Sequence edits to an antibody Fv against a CoA-binding protein

The target is a CoA-binding protein from an Acidimicrobiia bacterium: MRDLLKDKQTSVAVVGATDSPGKYGGIIYRFLKKKGYVVWAVNPNTETVDGDPAQPHLEDLPSQPDIIDFVVPADVGKVVAEEVIELGWDNVWLQPGAESPDLIDVLRETGISTIHDDCIMVQVNQIPG

The starting Fv, with each chain numbered sequentially: VH: EVQLVESGGGLVQPGGSLRLSCAASGFTFSNYAIHWVRQAPGKGLEWVGLIIVKKGITIYDPKFQDRATISADNSKNTAYLQMNSLRAEDTAVYYCARSRRRAFAYWGQGTLVTVSS VL: DIQMTQSPSSLSASVGDRVTITCRASRDIYNLLNWYQQKPGKAPKVLIYYADSLEEGVPSRFSGSGSGTDYTLTISSLQPEDFATYYCLQLGGYPFTFGQGTKVEIK

In silico complex, binder last:
């Protein structure tokens, strides 16, 4: 999963993307967009993020994202994880504060590649160039 | 047009086995989960389990897990429910369903399984 | 398992009446609740998804509400074609579980 970040055509769905000030969902969304990734906002509570359309659910995205980045509380993340399972999608990245042992176990038991306890922005900043 | 058609129901003796089929059309079969739901005569609905067709991953209600097997054949656009060690209480109409927006938006018309001595 | 308690088990009402049916979950299901209508000899039909979203083609007299553990289906003005059994379904956790059903009879 981390190696996908070396490709600027990689698509990242940011679950919890928002324009609300100080929220990591907005910070991560704008960071990845500025770095040149294909980014999609997923948030049922907003229609736009950084001037782009936001989709209420993962199923509403144009296609399967390469990475699904969870920037929501773990209880909300469990609901979104069930949608990932139902879609048969893969590659979930749980930001710090989005993880719980139960959520990690469910994702891994259903064969979903999962990163946790690691910030996607930190990993992007470690890529040369 | 999305369509689901169940088949393979019939009369079976207690302790016997039966394999039900769910033939799908009108969508890319491998991109979806197929669910099995049953309803005993005059009773409510009961979720049996699902298969994530793309990955072959199955999830069951624990009360069926030791005697039910859900599978799929993507080349035939068909999901299967194998039931073993059948009992009288397994008499039901068996439906398959496909979800949309976290709801069972598409159902077959069901196939009746009767378990009788 | 998440237990779904649906009430009432049956009711009789006249055309034009307002009808309410409730489901209570044994824990928070995060609005992952559907309402289904089933007529005799037919497969269930989804009316409401995500607790309060109306499925396309379903008449606007149907509405859903609730959050957390308590959810309600409302029929604002009962019609003769609404004679059916109604079920809630939770998708907040495996295994998915239905309420026991509510039979609505038209007087």
């Amino acid at each position: 999963m981390r190696d996908l970040l070396k490709d600027k055509q990689t698509s990242v769905a940011v679950v919890g993307a928002t324009d609300s000030p100080g929220k990591y969902g907005g910070i991560i969304y704008r960071f990845l967009k500025k770095k040149g990734y294909v980014v999609w906002a997923v948030n049922p509570n907003t229609e736009t993020v950084d001037g782009d359309p936001a989709q209420p659910h993962l199923e509403d995205l144009p296609s399967q994202p390469d990475i699904i980045d969870f920037v929501v509380p773990a209880d909300v993340g469990k609901v979104v994880a069930e949608e990932v399972i139902e879609l048969g999608w893969d590659n979930v990245w749980l930001q710090p504060g989005a993880e719980s042992p139960d959520l990690i176990d469910v994702l891994r038991e259903t064969g979903i590649s999962t990163i946790h306890d690691d910030c996607i922005m930190v990993q992007v900043n470690q890529i040369p160039g | 047009e999305v369509q689901l058609v169940e088949s393979g129901g019939g009369l079976v003796q207690p302790g016997g086995s039966l394999r039900l089929s769910c033939a799908a059309s009108g969508f890319t079969f491998s991109n979806y989960a197929i669910h099995w739901v049953r309803q005993a005569p005059g009773k409510g609905l009961e979720w049996v389990g699902l298969i994530i067709v793309k990955k072959g991953i199955t999830i069951y209600d624990p009360k069926f897990q030791d005697r039910a097997t859900i599978s799929a054949d993507n080349s035939k656009n068909t999901a299967y429910l194998q039931m073993n060690s059948l009992r009288a209480e397994d008499t039901a109409v068996y439906y398959c369903a496909r979800s949309r927006r976290r709801a069972f938006a598409y159902w077959g018309q069901g196939t009746l399984v009767t378990v009788s001595s | 398992d998440i237990q779904m308690t649906q009430s009432p088990s049956s009711l009789s009402a006249s055309v034009g009446d307002r009808v309410t049916i409730t489901c209570r979950a044994s824990r928070d299901i995060y609005n992952l609740l559907n309402w289904y209508q089933q007529k005799p000899g037919k497969a269930p039909k989804v009316l409401i998804y995500y607790a309060d979203s109306l499925e396309e083609g379903v008449p606007s007299r149907f509405s859903g509400s609730g959050s957390g553990t308590d959810y309600t289906l409302t029929i604002s003005s009962l019609q003769p074609e609404d004679f059916a059994t109604y079920y809630c379904l939770q998708l907040g956790g495996y295994p998915f579980t239905f309420g026991q059903g509510t039979k609505v009879e038209i007087k």

All structures were predicted and all outcomes computed from their interfaces, so nothing here was measured.

The first mutant changed heavy isoleucine 34 to methionine, heavy serine 99 to methionine and light phenylalanine 96 to tyrosine. Of the old residues, only Ser99 had a steady contact, a hydrogen bond to target Glu86. The mutant ranked higher than the start and became the running best. Met34 made no steady contact and Met99 only grazed Glu86, but the Tyr96 hydroxyl bonded to target Glu82. Hydrogen bonds also formed between the backbones of heavy Ala33 and Glu86, and from light Tyr30 to target Asp75. These probably outweighed the lost serine bond, though no one edit can be credited.

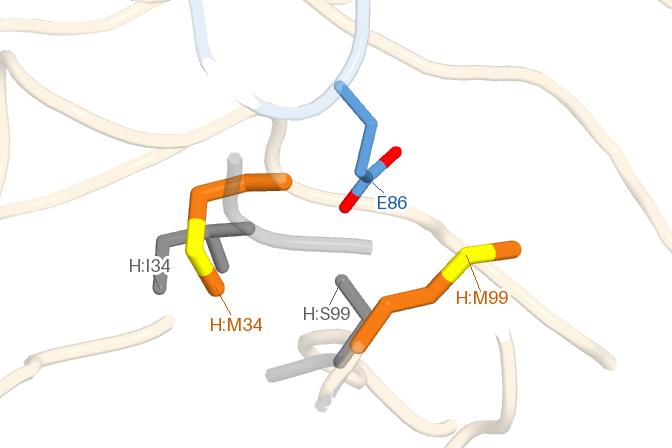
Heavy serine 99 to methionine and isoleucine 34 to methionine with target Glu86, showing old side chains in gray, new ones in orange and target residues in blue. Throughout, dashed lines are the polar contacts of just the one model drawn; a bond that most other predictions lack is treated as absent in the text.

Next came heavy arginine 101 to glutamine, light tyrosine 50 to phenylalanine and light glycine 92 to leucine. Arg101 made a backbone hydrogen bond to target Glu59, Tyr50 lay against target His57, and Gly92 brushed target Val79 and Glu82. The mutant ranked far lower, with no reliable docking arrangement. Losing a positive charge near an acidic surface, losing a hydroxyl or crowding the glycine's place could each have been responsible.

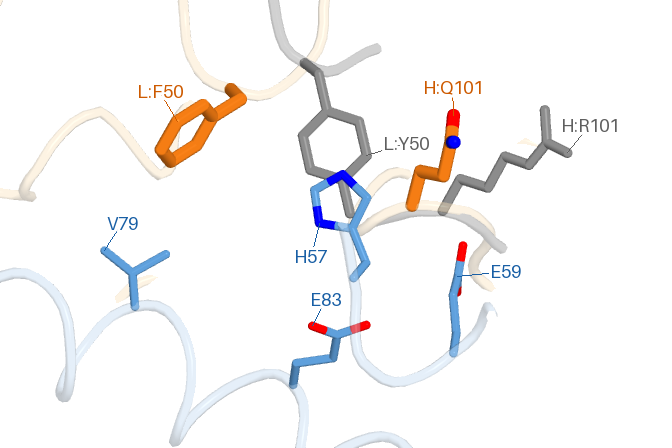
Heavy arginine 101 to glutamine and light tyrosine 50 to phenylalanine, with target His57, Glu59, Val79 and Glu83.

Heavy arginine 101 to leucine was paired with light tyrosine 96 to glutamine, replacing the residues bonded to target Glu59 and Glu82. By the model, this Fv was far less likely to bind, and its placement was uncertain. Leucine could in principle make the same backbone bond, so arginine's charge may have mattered, or glutamine may have been too short to stand in for tyrosine.

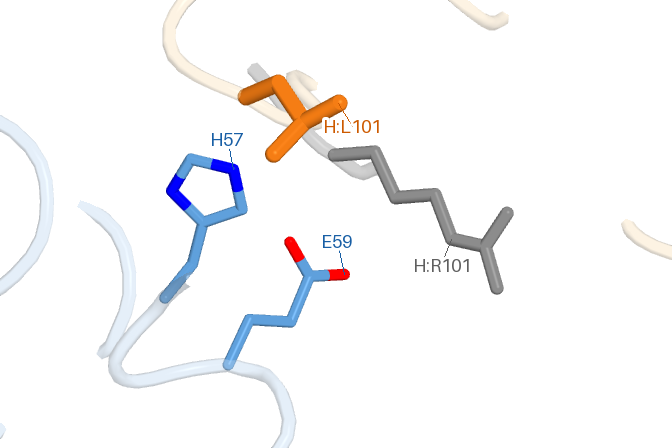
Heavy arginine 101 to leucine, with target His57 and Glu59.

Heavy lysine 55 to glutamate altered a CDR-H2 residue that lightly touched target Trp89, Thr110, Gly111 and Ile112. The mutant ranked far below the running best. No trustworthy complex emerged, plausibly because the edit put a negative charge where a positive one had been, near target Asp90.

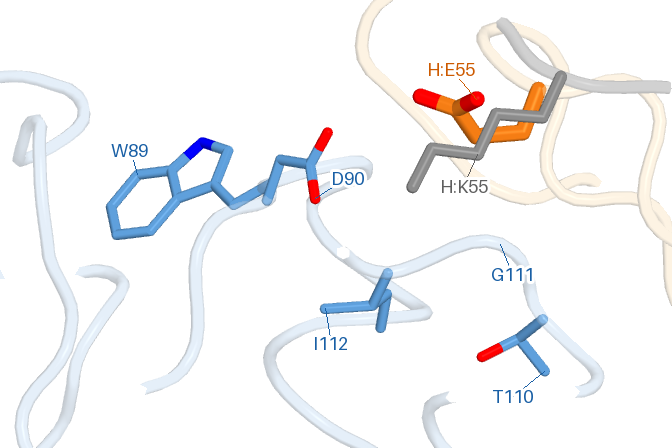
Heavy lysine 55 to glutamate, overlaid on the running best's pose, with target Trp89, Asp90, Thr110, Gly111 and Ile112.

Light leucine 91 to asparagine replaced a CDR-L3 side chain in faint contact with target Val79 and Glu82. The ranking was essentially unchanged, and the leucine stayed. Asn91 just reached Glu82, and heavy Arg102 gained a salt bridge to that glutamate, while the heavy Ala33 backbone bond and light Tyr30's packing on target Asp75 were lost. Gains and losses seem to have cancelled.

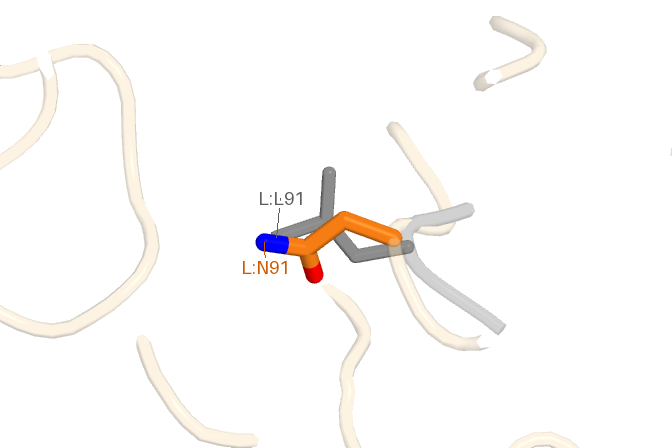
Light leucine 91 to asparagine, with no target residue near enough to draw.

Heavy histidine 35 to glycine removed a CDR-H1 side chain hydrogen-bonded to target Glu86. The modelled interaction got much weaker. Gly35 had no steady contact, and although heavy Ile52 now packed against Glu86, heavy Ala33 lost its hold on that residue and light Tyr96 lost its bond to target Glu82. The histidine probably helped seat the target helix carrying both glutamates.

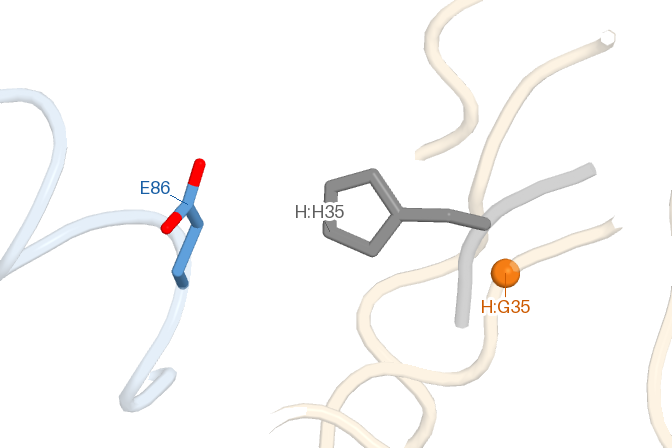
Heavy histidine 35 to glycine, with target Glu86.

Heavy isoleucine 57 to lysine came with light aspartate 52 to serine. Ile57 rested on target Thr110, whereas Asp52 had no steady partner. This mutant was more likely to bind, by the model, and became the running best. Lys57 only skimmed target Glu109 and Thr110, Ser52 made no steady contact, and heavy His35 lost its bond to target Glu86, so the contacts did not explain the gain. Both edits made the Fv more positive, which may have suited this acidic surface.

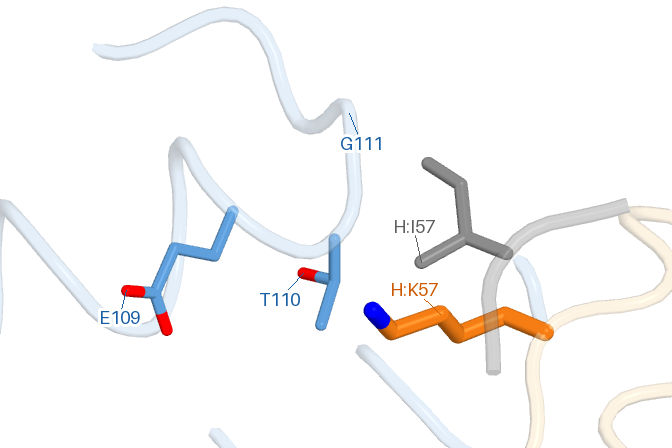
Heavy isoleucine 57 to lysine, with target Glu109, Thr110 and Gly111.

Heavy asparagine 31 to tyrosine and heavy lysine 54 to arginine followed. Asn31 grazed target Leu87, and Lys54 packed against target Gly88. The pair ranked far lower and could not be docked with confidence. Charge was conserved, so extra bulk against this target loop, from either edit, was a plausible cause.

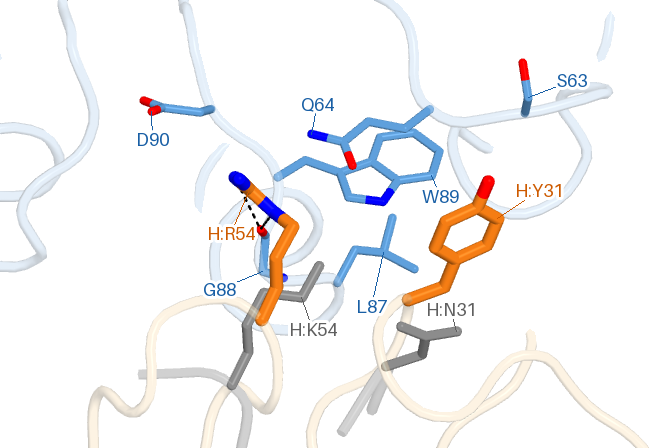
Heavy asparagine 31 to tyrosine and lysine 54 to arginine, with target Leu87, Gly88, Trp89 and Asp90.

Heavy histidine 35 to isoleucine revisited a residue that by now only brushed target Glu86. The model made this mutant far less likely to bind and settled on no dependable orientation. Since glycine had also fared badly, filling the space was apparently not enough, and the histidine's flat, polar ring probably suited the glutamate even without a steady bond.

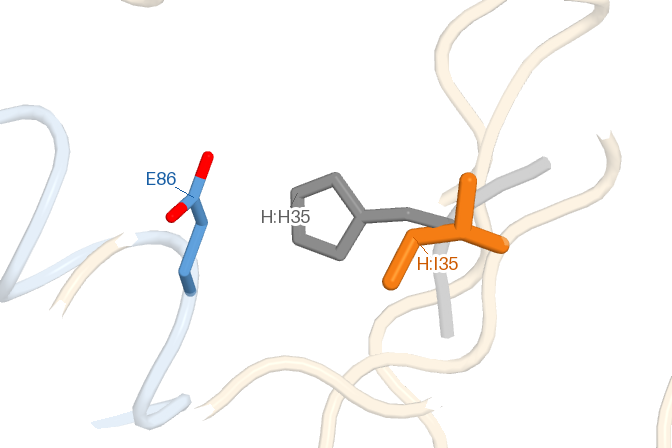
Heavy histidine 35 to isoleucine, with target Glu86.

Another mutant combined heavy isoleucine 52 to glutamate, light leucine 91 to threonine and light glycine 93 to tyrosine. Ile52 packed against target Ile85, Leu91 lightly touched target Val79 and Glu82, and Gly93 grazed Glu82. It ranked far lower, without a credible complex. Position 91 had already tolerated a polar residue, so suspicion fell more on placing a carboxylate against Ile85, beside target Glu86, or a large ring in the glycine's place.

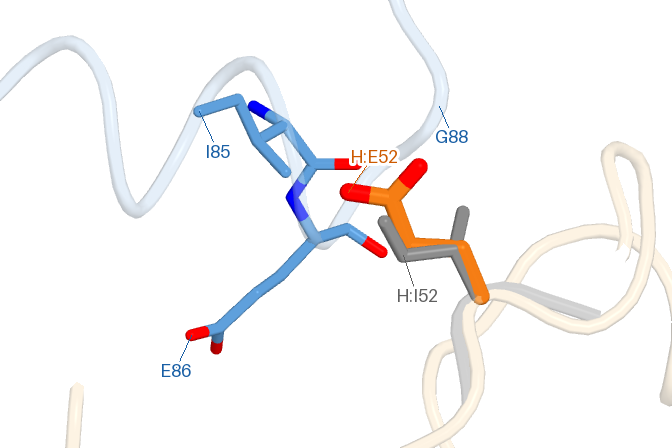
Heavy isoleucine 52 to glutamate, overlaid on the running best's pose, with target Ile85, Glu86 and Gly88.

Heavy alanine 103 to serine changed a CDR-H3 residue with no steady target contact. The modelled interaction stayed about the same, and the edit was not kept. The serine found no partner either, so its hydroxyl presumably had little to add.

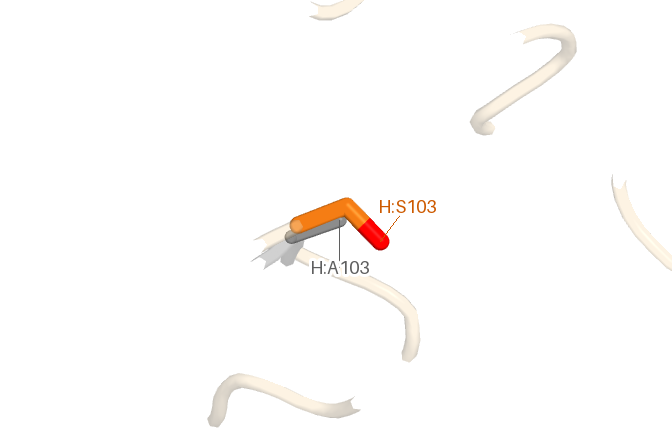
Heavy alanine 103 to serine, with no target residue within drawing range.

Heavy alanine 33 to histidine was tested with light tyrosine 50 to histidine. Ala33 sat against target Glu86 and shared a backbone hydrogen bond with it, while Tyr50 lay on target Pro44 and His57. The ranking fell sharply, and the docking became unreliable. There may have been no room for a ring at 33, though shrinking the ring at 50 could also have hurt.

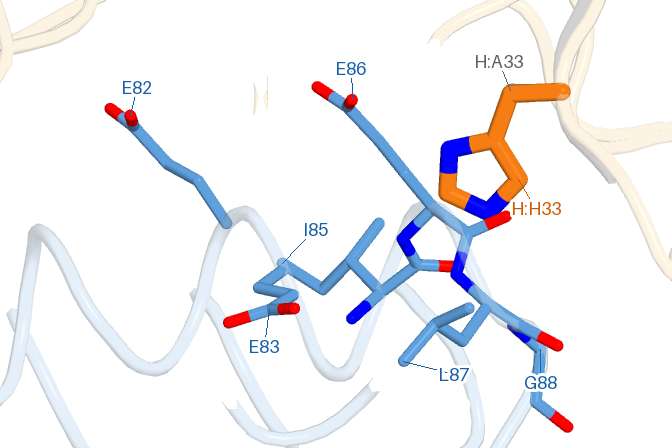
Heavy alanine 33 to histidine, overlaid on the running best's pose, with target Glu82, Glu83, Ile85 and Glu86.

Light tyrosine 30 to phenylalanine accompanied light tyrosine 96 to tryptophan. Tyr30 bonded to target Asp75 and covered it along with Val76 and Val79, and Tyr96 bonded to target Glu82 and Glu86. The mutant was much less likely to bind, by the model, and had no convincing placement. Both edits removed hydroxyls bonded to acidic residues and tryptophan added bulk, any of which might explain the drop.

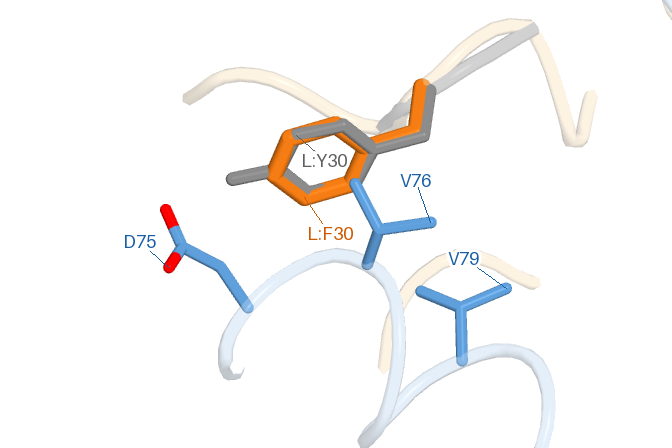
Light tyrosine 30 to phenylalanine, overlaid on the running best's pose, with target Asp75, Val76 and Val79.

Light tyrosine 94 to proline replaced a ring that packed against target Glu82 and Glu86 and hydrogen-bonded to the latter. The modelled interaction became far weaker. Pro94 lay against target Thr110 instead, and the interface shifted: heavy Leu50, Ile52 and Lys54 lost their packing on target Glu86, Ile85 and Gly88, respectively. New contacts, including a heavy His35 bond to Glu86 and a heavy Lys55 salt bridge to target Asp90, did not compensate. The tyrosine had probably kept the Fv in register on the helix.

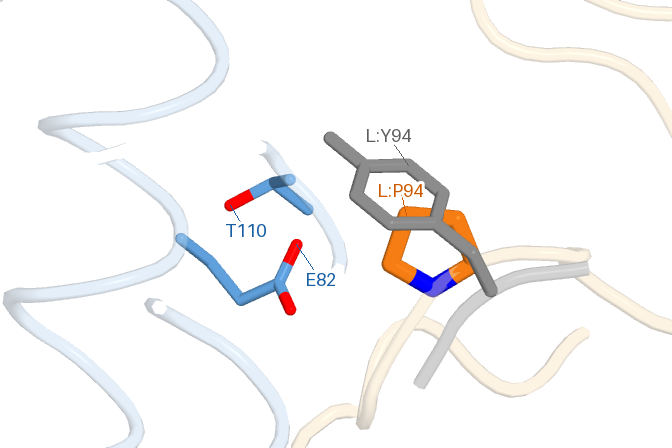
Light tyrosine 94 to proline, with the old binder overlaid on the mutant's pose, and target Glu82 and Thr110.

Heavy asparagine 31 to phenylalanine was combined with heavy lysine 55 to methionine. Asn31 brushed target Leu87, while Lys55 packed on target Gly88 and bonded to the backbone of target Trp89. This mutant ranked far lower and yielded no reliable complex. Methionine has much of lysine's length but lacks its charged, hydrogen-bonding tip, so the result fitted the earlier loss with glutamate. The ring at 31 may also have contributed.

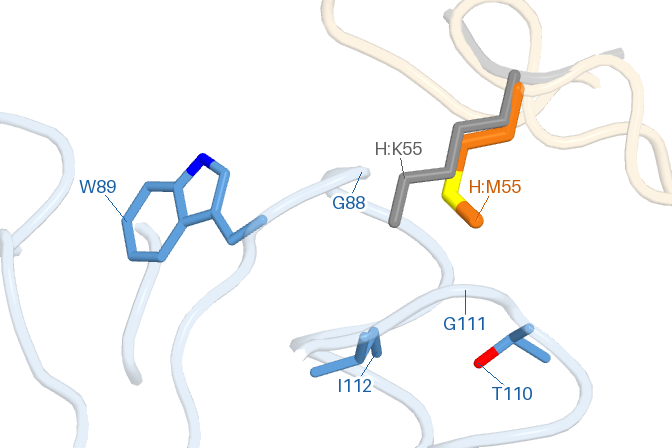
Heavy lysine 55 to methionine, overlaid on the running best's pose, with target Gly88, Trp89, Thr110 and Gly111.

Light leucine 32 to valine shortened a CDR-L1 side chain packed against target Val79. The modelled interaction got much stronger, and the mutant became the running best. Val32 itself only grazed Val79, but heavy His35 now bonded to and packed against target Glu86, and heavy Ile52 reached target Thr110. The heavy Ala33 backbone bond was lost, as was packing by heavy Leu50 and Lys54. The smaller side chain probably let the whole Fv settle into a better fit.

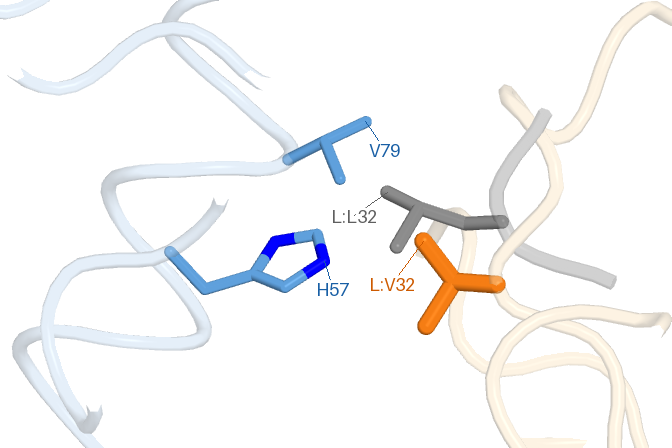
Light leucine 32 to valine, with target His57 and Val79.

That mutant was the best overall, ranking far above the start with a confidently predicted interface. It carried heavy Met34, Lys57 and Met99 and light Val32, Ser52 and Tyr96: VH: EVQLVESGGGLVQPGGSLRLSCAASGFTFSNYAMHWVRQAPGKGLEWVGLIIVKKGKTIYDPKFQDRATISADNSKNTAYLQMNSLRAEDTAVYYCARMRRRAFAYWGQGTLVTVSS VL: DIQMTQSPSSLSASVGDRVTITCRASRDIYNVLNWYQQKPGKAPKVLIYYASSLEEGVPSRFSGSGSGTDYTLTISSLQPEDFATYYCLQLGGYPYTFGQGTKVEIK

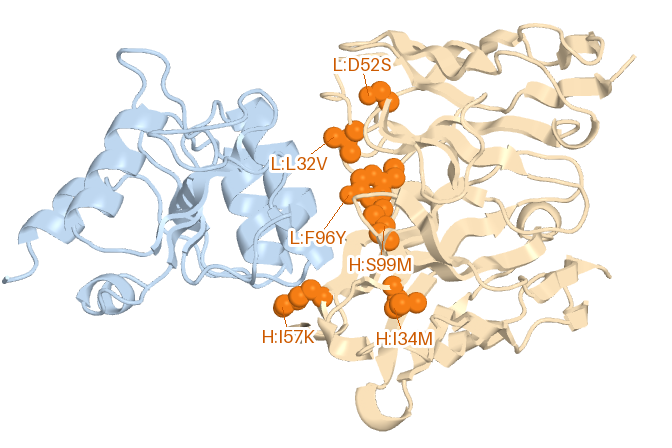
The final complex, with the target in pale blue, the binder in pale orange and side chains that differ from the start as orange spheres.

For this target, the predictions favored a binder centered on helical Glu82 and Glu86. Glu86 took a polar ring at heavy His35, flanked by small Ala33 and by Met99, while Glu82 took light Tyr94 and Tyr96 and heavy Arg102. On one side, heavy Ile52 and Ile59 supplied hydrophobic packing on target Thr110, with Ile52 also on target Ile85, heavy Lys57 alongside, and positive heavy Lys55 paired with target Asp90. On the other, light Tyr30 covered target Asp75, Val76 and Val79, light Tyr50 met target His57, and the heavy Arg101 backbone held target Glu59. Valine was preferred to leucine at light 32.

Single edits argued against replacing heavy His35 or light Tyr94, or making heavy 55 acidic. Less certainly, because those edits came in groups, the predictions disfavored losing positive charge or interface tyrosine hydroxyls, and adding bulk at heavy 31 and 33 or light 92 and 93.